# Nanobody variants against a DUF5069 domain-containing protein

Target, a DUF5069 domain-containing protein from unclassified Cyanobacteriota: MSPTSPREGTETVAGIGWMARMIDKARLDAQGELAQFDLVYPCPMDRRLLEQLGIDGPAFQQVVLANETDEAIVAELQSRNLLPA

Starting nanobody, numbered sequentially along the chain: QVQLVESGGGSVQAGGSLRLSCAASGQTLAYWPVGWFRQAPGKEREGVAALGGINGRTYYADSVKGRFTVSLDNAKNTVYLQMNSLKPEDTALYYCAASNLPFGSPLDPSEYDYWGQGTQVTVSA

The predicted pose of the binder on its target:
């Protein structure tokens, strides 16, 4: 079964644009399935968001892989003080 | 959809102070980049101050550093610009702006998607 493309950059997680797309890209990249969409992780926009979060691409990817839902990812980022409560 | 409404503009003598407010409705600005911009007659719109949504960092144009302070009150969903030691050169129409996308250049107007209609600040000598 072919993987689904990443969510659009305008789709939000916790009200944050690009977050949904970056989460999906991190998962697809880890599975070796991102390149088929002509996408890379991290791209320039991913890097902007990662810089604001204060976390690098590989570390964010590990947060994504360890948490099955967007809500769990947000909670983990908050527990690390990378997303203020 | 977010709507931004500025207030607090007016006329003041040089050396005076004003506080601009930007009330947001339709969407909370928590985690959103926000900024203040100004445009004087015959000049291009320029960035004055910005607040990084997630990281909470502030950014200021060199011309206003030490005189202006940007802040966000999450409970009121309102962005403020405290302007002290005002100069005639600060005379302009001031705009509040916001984006739900991360910025690369905090004081660049092209980074922002939502804009208020502006509030006039006039500083007389």
């Amino acid at each position: 079964m072919s993987p689904t493309s990443p969510r659009e950059g305008t789709e939000t997680v916790a009200g944050i644009g690009w977050m949904a797309r970056m989460i999906d890209k991190a998962r697809l990249d880890a599975q070796g399935e991102l390149a088929q969409f002509d996408l890379v992780y991290p791209c320039p926009m991913d890097r902007r968001l990662l810089e604001q979060l204060g976390i690098d691409g590989p570390a964010f990817q590990q947060v994504v892989l360890a948490n099955e839902t967007d809500e769990a990812i947000v909670a983990e980022l908050q527990s690390r003080n990378l997303l203020p409560a | 959809q977010v709507q931004l409404v500025e207030s607090g503009g007016g006329s003041v003598q040089a050396g005076g102070s004003l506080r601009l407010s930007c009330a947001a409705s339709g969407q909370t600005l928590a985690y959103w980049p926000v900024g203040w911009f100004r445009q004087a007659p015959g000049k291009e719109r320029e960035g004055v101050a910005a607040l990084g949504g997630i990281n909470g960092r502030t950014y200021y144009a060199d011309s206003v550093k030490g005189r202006f302070t940007v802040s966000l009150d999450n409970a009121k969903n309102t962005v403020y610009l405290q302007m002290n030691s005002l100069k005639p050169e600060d005379t302009a129409l001031y705009y509040c702006a916001a984006s739900n996308l991360p910025f690369g250049s905090p004081l660049d107007p092209s980074e922002y998607d939502y804009w208020g209609q502006g509030t006039q600040v006039t500083v007389s000598a």

All structures and binding effects here are computed, not measured, and would need confirming by experiment.

## P33V, I54L, N100Q

For the P33V/I54L/N100Q variant, predicted affinity improves over the starting design. In CDR3, the longer Gln100 keeps its backbone hydrogen bond with target Gly17 and adds one to the Gly15 backbone, while binder Phe103 gains packing and a hydrogen bond with target Gln52. In CDR2, Leu54 retains target Ile16 and Gln52 but loses Leu53 and Leu83. Val33 gives up proline's marginal contact with target Gln52. All three mutations carry forward as the current lead.

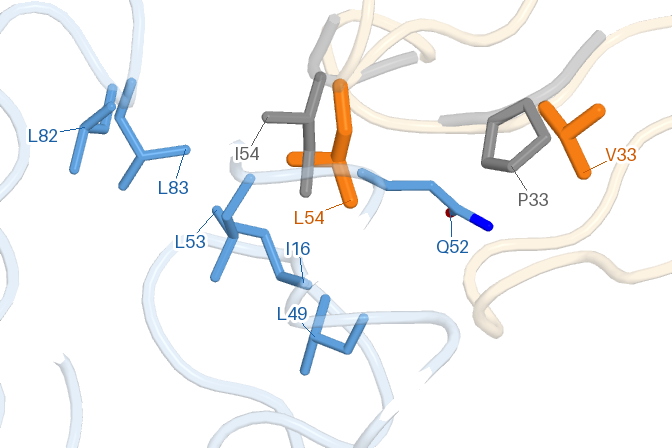
I54L and P33V near target Ile16, Gln52, Leu53 and Leu83, with old side chains gray, new ones orange and target residues blue. Each close-up shows one of several predicted models, with close polar atoms joined by dashes; some don't hold up in repeat predictions, and the text doesn't count them.

## Q100N, G104I

Carrying Q100N and G104I, the modelled complex appears less stable than the current lead. Asn100 loses the hydrogen bond to target Gly15, and Ile104, like glycine, only grazes target Arg48. Nearby contacts shuffle, with binder Pro102 leaving target Trp18 and Met45. The branched isoleucine may disturb CDR3.

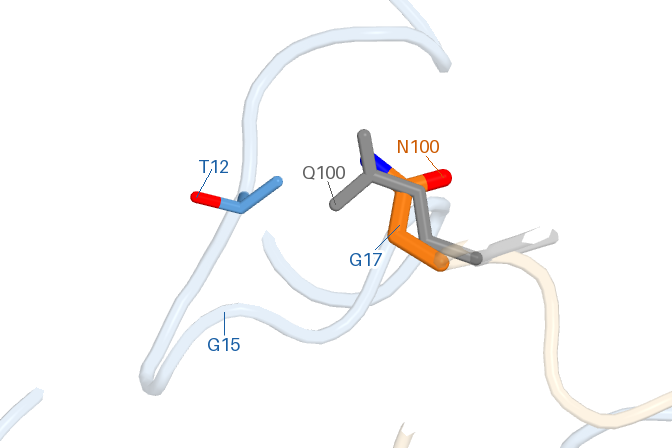
Q100N beside target Thr12, Gly15 and Gly17.

## L54V, N55R, L101R, F103Y

The L54V/N55R/L101R/F103Y variant is predicted to bind far more weakly than the current lead, and no reliable pose emerges. Binder residues 54, 55 and 103 previously met target Gln52, and Leu101 lay against target Gly17. Two long, charged arginines may fit these surfaces poorly.

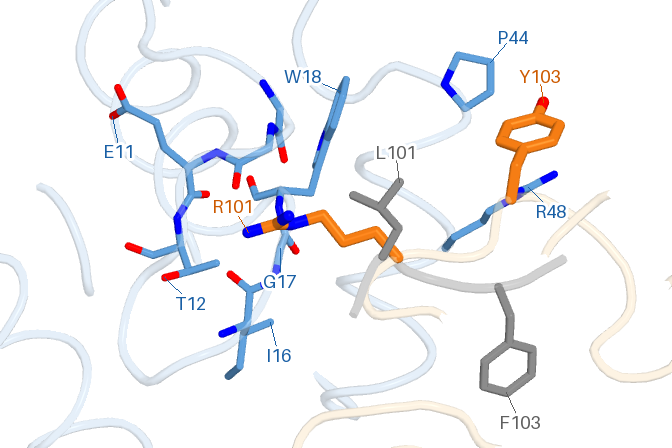
L101R and F103Y laid onto the earlier pose, near target Gly17, Trp18 and Arg48.

## Y31L, P102A

The computed outcome of Y31L with P102A is strongly negative for binding, leaving the pose uncertain. In the current lead, CDR1's Tyr31 packs against target Ile16, Leu83 and Pro84 and hydrogen-bonds to the Pro84 backbone. Binder Pro102 contacts target Trp18, Met45, Arg48 and Leu49. Losing both rings plausibly weakens both patches.

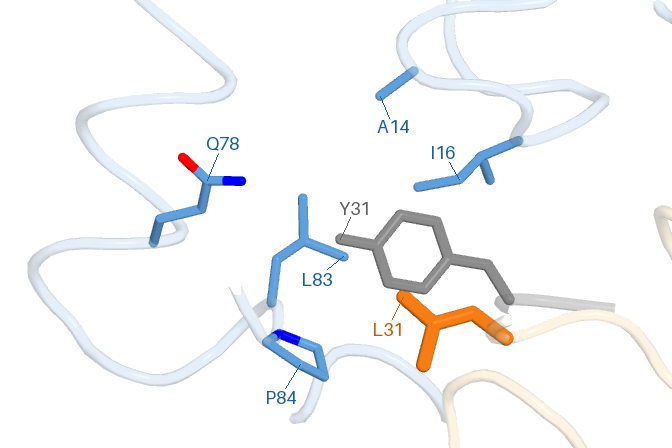
Y31L laid onto the earlier pose, near target Ile16, Leu83 and Pro84.

## R57F, P102S

The R57F/P102S variant is expected to bind much worse than the current lead, with no dependable pose. Phenylalanine cannot make the salt bridge from binder Arg57 to target Glu51. Serine puts a polar, more flexible residue where proline met a largely hydrophobic patch.

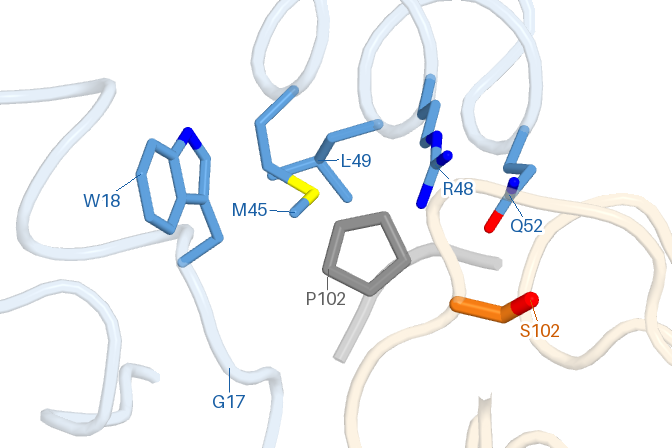
P102S laid onto the earlier pose, near target Trp18, Met45, Arg48 and Leu49.

## Y31R, Q100D, L101Y

For the Y31R/Q100D/L101Y variant, predicted affinity declines sharply and the pose is unresolved. Arginine brings charge to Tyr31's nonpolar site. Aspartate lacks the amide donor that Gln100 could offer the target's Gly15 backbone, and Tyr101 adds bulk where leucine met target Gly17. Any of these could contribute.

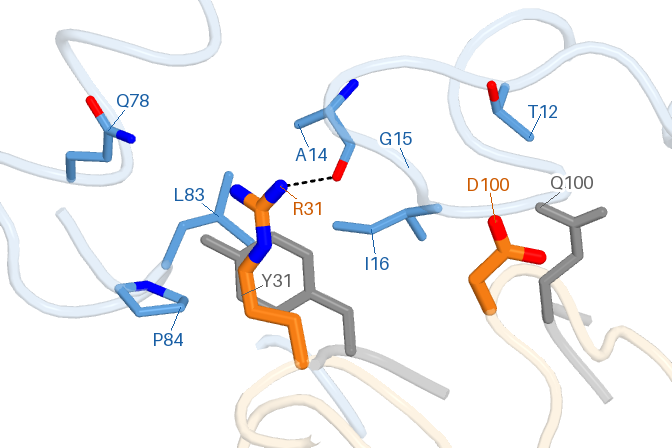
Y31R and Q100D near target Gly15, Ile16, Leu83 and Pro84.

## Y31R, L54N, P102G, G104S

Carrying Y31R, L54N, P102G and G104S, the modelled complex appears far less stable than the current lead and has no convincing pose. Binder Tyr31, Leu54 and Pro102 all supplied nonpolar packing, which charged, polar or absent side chains probably cannot replace. Binder Gly104 had only brushed target Arg48.

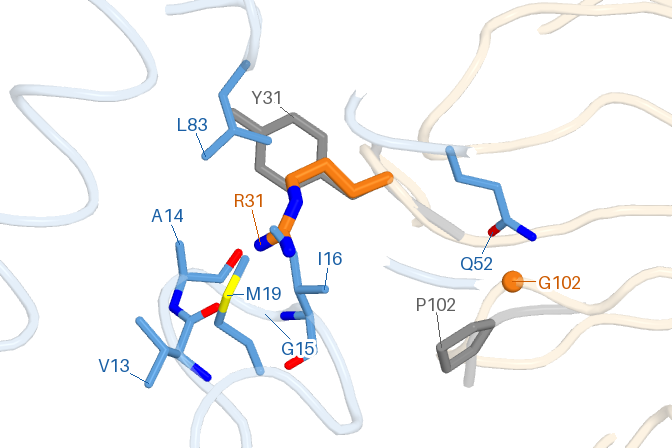
P102G and Y31R laid onto the earlier pose, near target Ile16, Gln52 and Leu83.

## R57K, Q100N

The R57K/Q100N variant is predicted to bind tighter than the current lead, and replaces it. The contacts do not explain why: Lys57 loses the salt bridge to target Glu51, and Asn100 keeps only its backbone bond with target Gly17. Since Q100N is tolerated here, G104I becomes the likelier cause of that earlier pair's decline.

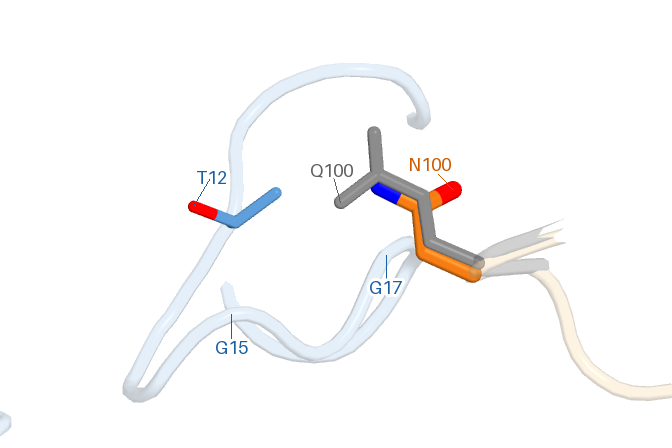
Q100N next to target Thr12, Gly15 and Gly17.

## T28R, W32L, G52L, L101N

The computed outcome of T28R, W32L, G52L and L101N is positive for binding, and this variant becomes the current lead. Arg28 reaches the backbone of target Ala85, and binder Leu52 packs against target Gln52, both from previously unengaged positions. Leu32 trades tryptophan's hydrogen bond to target Gly15 for packing, while Asn101 loses leucine's contact with target Gly17.

Elsewhere, binder Ala30 gains target Pro84, and Tyr31 adds packing on target Ala14 and a hydrogen bond to Gln78. Binder Pro102 leaves target Trp18, Met45 and Arg48, a patch now covered by Phe103. Broader CDR1 contact may explain the gain, though no mutation is tested alone.

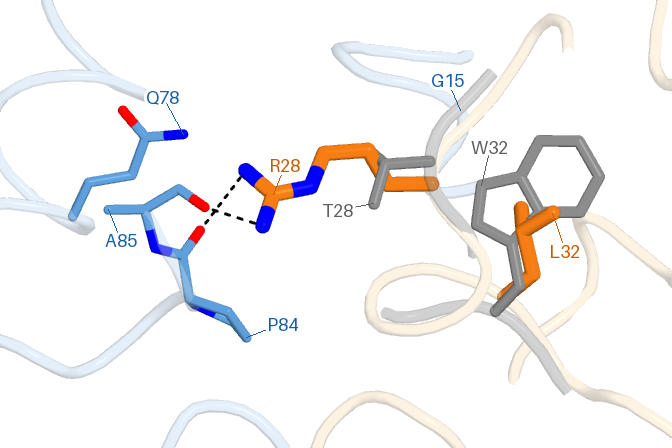
T28R and W32L near target Gly15, Pro84 and Ala85, with the old binder laid onto the new pose.

## R28L, L32Y, F103D

The R28L/L32Y/F103D variant is expected to bind much worse than the current lead, without a credible pose. Leu28 cannot supply arginine's side-chain hydrogen bond, and Tyr32 enlarges the residue against target Gly15. Asp103 replaces a ring packed against target Trp18, Met45, Arg48 and Leu49; burying a carboxylate there is probably costly despite the nearby arginine.

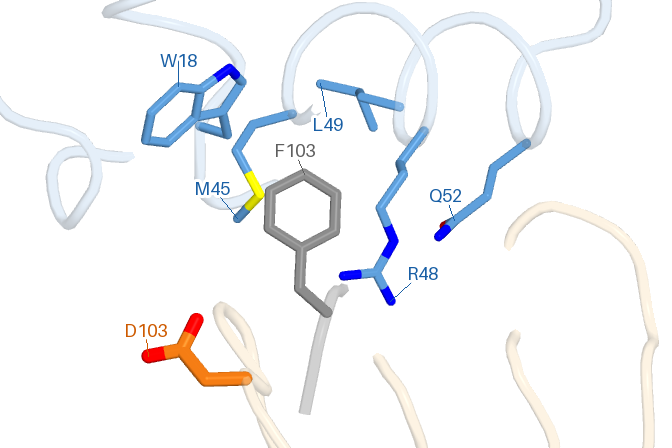
F103D laid onto the earlier pose, near target Trp18, Met45, Arg48 and Leu49.

## R28P, Y31G, F103L

For the R28P/Y31G/F103L variant, predicted affinity declines. Leu103 preserves phenylalanine's packing partners and its backbone hydrogen bond to target Arg48. The loss more likely comes from CDR1, where Pro28 lets go of target Ala85 and Gly31 keeps only faint contact in place of tyrosine's packing and hydrogen bonds.

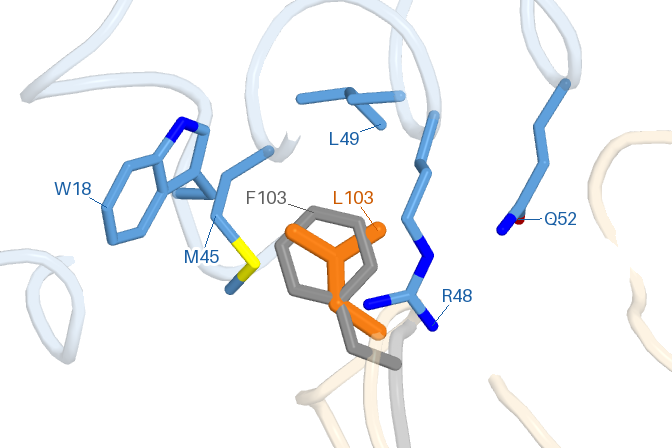
F103L among target Trp18, Met45, Arg48 and Leu49.

## N100S, P102E, F103S

Carrying N100S, P102E and F103S, the modelled complex appears far less stable, with no trustworthy pose. In the current lead, Asn100 packs against target Thr12 and Gly15 and hydrogen-bonds to the Gly15 and Gly17 backbones, a span serine may be too short for. Glu102 and Ser103 strip hydrophobic surface from the part of CDR3 facing target Leu49.

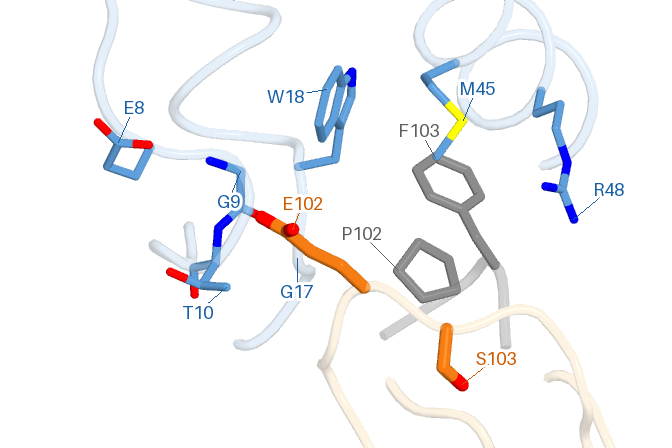
F103S and P102E laid onto the earlier pose, near target Gly17, Trp18, Met45 and Arg48.

## A30V, P102I, F103P

The A30V/P102I/F103P variant is predicted to bind far more weakly than the current lead. Val30 still contacts target Pro84. Ile102 packs against target Arg48 and Leu49 but loses Gly17 and the backbone hydrogen bond to Gln52. Pro103 merely skims target Arg48, abandoning phenylalanine's packing and hydrogen bond. Nonpolar character alone seems insufficient without the right shape.

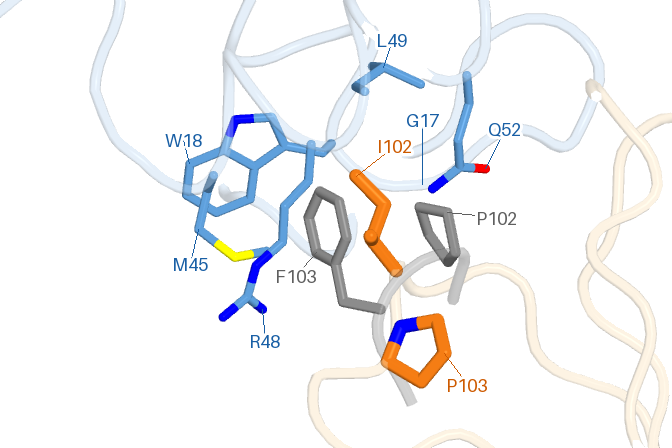
P102I and F103P near target Trp18, Met45, Arg48, Leu49 and Gln52.

## Y31M, N100L

The computed outcome of Y31M with N100L is strongly negative for binding, and no pose is well supported. Methionine lacks the ring and hydroxyl that Tyr31 presents to target Gln78 and Pro84. Leucine approximates asparagine's size but has no amide for target Gly15. These sites may need polar groups as well as bulk.

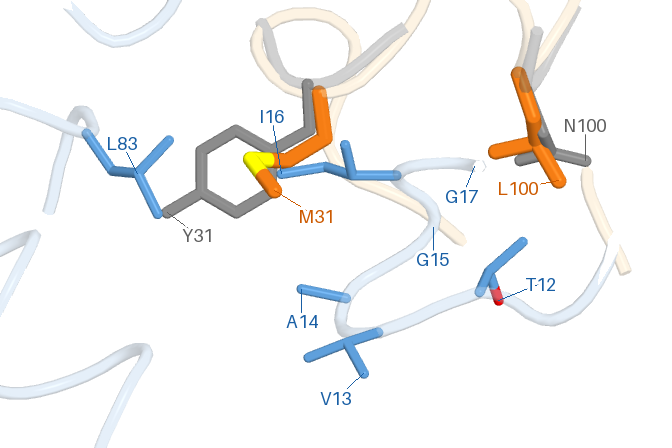
Y31M and N100L laid onto the earlier pose, near target Ala14, Gly15, Ile16 and Gly17.

## R28S, Y31G, F103V

The R28S/Y31G/F103V variant is expected to bind much worse than the current lead, and its pose shifts. Ser28 no longer reaches target Ala85, and Gly31 only brushes target Gly15 and Ile16. Val103 keeps its backbone bond to target Arg48 but stops packing against it, and binder Asn100 loses its packing on target Gly15. Valine's shorter reach may compound the CDR1 losses.

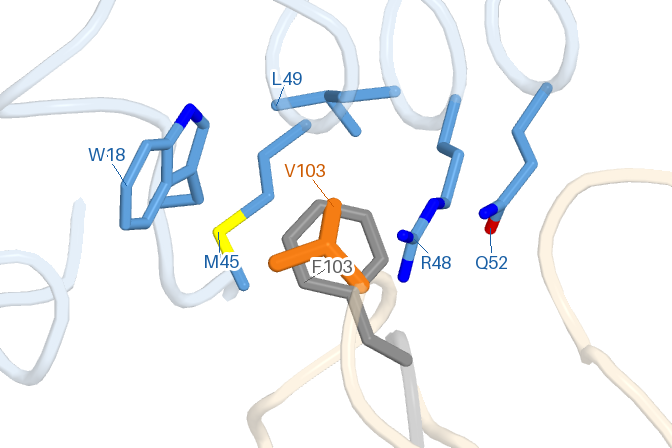
F103V among target Trp18, Met45, Arg48 and Leu49.

## Y31H, L52F, N55D, F103L

For the Y31H/L52F/N55D/F103L variant, predicted affinity falls steeply and the pose cannot be placed reliably. Leu103 kept its contacts earlier, so suspicion falls on the others. Histidine is shorter than Tyr31, while binder Phe52 and Asp55 add bulk and charge at positions that packed against target Gln52.

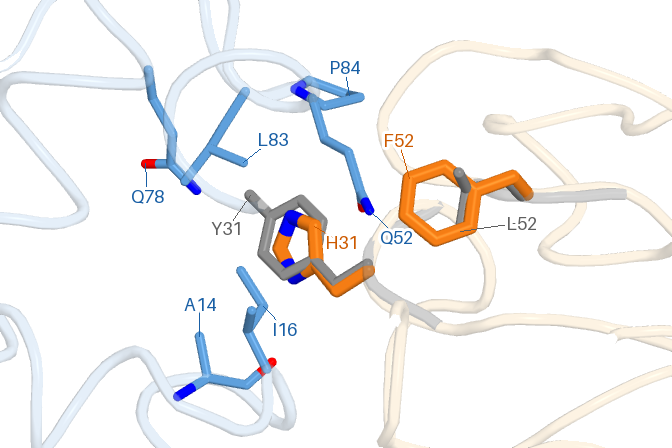
Y31H and L52F laid onto the earlier pose, near target Gln52, Gln78 and Pro84.

## R28L, L54I, N100R

Carrying R28L, L54I and N100R, the modelled complex appears far less stable than the current lead and lacks a clear pose. Ile54 restores the starting residue, which already packed against target Ile16, Gln52 and Leu53. Likelier causes are the loss of Arg28's bond to target Ala85 and a long arginine crowding Asn100's site beside target Gly15.

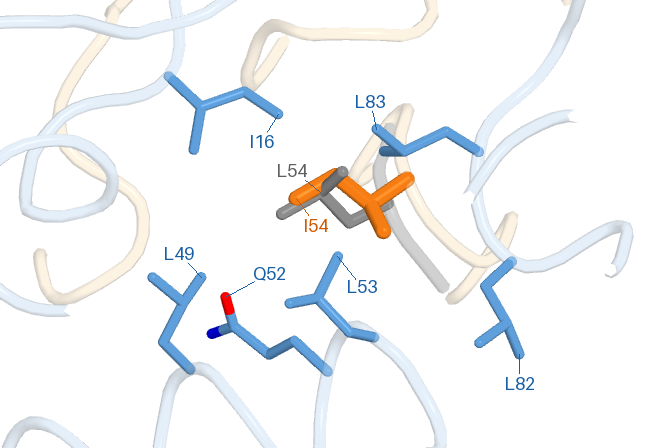
L54I near target Ile16, Gln52 and Leu53.

## What the predictions favor

The best design is the T28R/W32L/G52L/L101N variant, which also carries P33V, I54L and R57K and has the original Asn100. It is predicted to bind far better than the start, with a confidently modelled interface.

Final sequence: QVQLVESGGGSVQAGGSLRLSCAASGQRLAYLVVGWFRQAPGKEREGVAALLGLNGKTYYADSVKGRFTVSLDNAKNTVYLQMNSLKPEDTALYYCAASNNPFGSPLDPSEYDYWGQGTQVTVSA

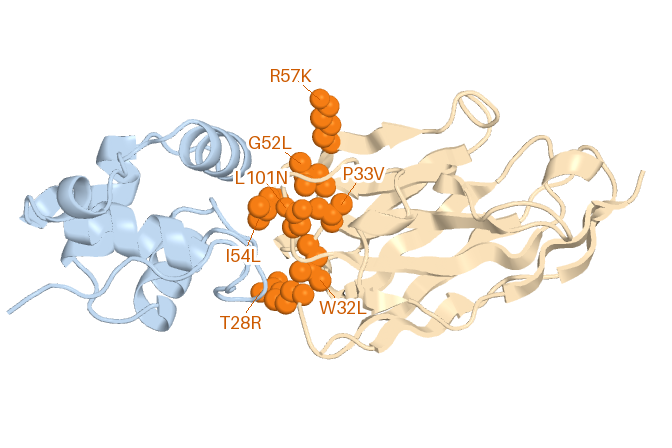
The final complex, with the target pale blue, the binder pale orange and side chains that differ from the start as orange spheres.

Because mutations come in groups, preferences at single positions remain inferences. In CDR1, the predictions favor Tyr31, which combines packing on target Ala14, Ile16, Leu83 and Pro84 with hydrogen bonds to Gln78 and Pro84. Beside it, the long donor Arg28 reaches target Ala85, and Leu32 covers Gly15. In CDR2, Leu52, Leu54 and Asn55 offer uncharged, medium-sized side chains around target Gln52; the salt bridge from binder position 57 appears dispensable.

In CDR3, the predictions favor an amide at 100 beside target Gly15 and Gly17, proline at 102, and a large hydrophobic residue, preferably Phe103, over target Trp18, Met45, Arg48 and Leu49. They argue against replacing Tyr31 or Pro102, putting charged or nonpolar side chains at 100, or making 103 small or polar.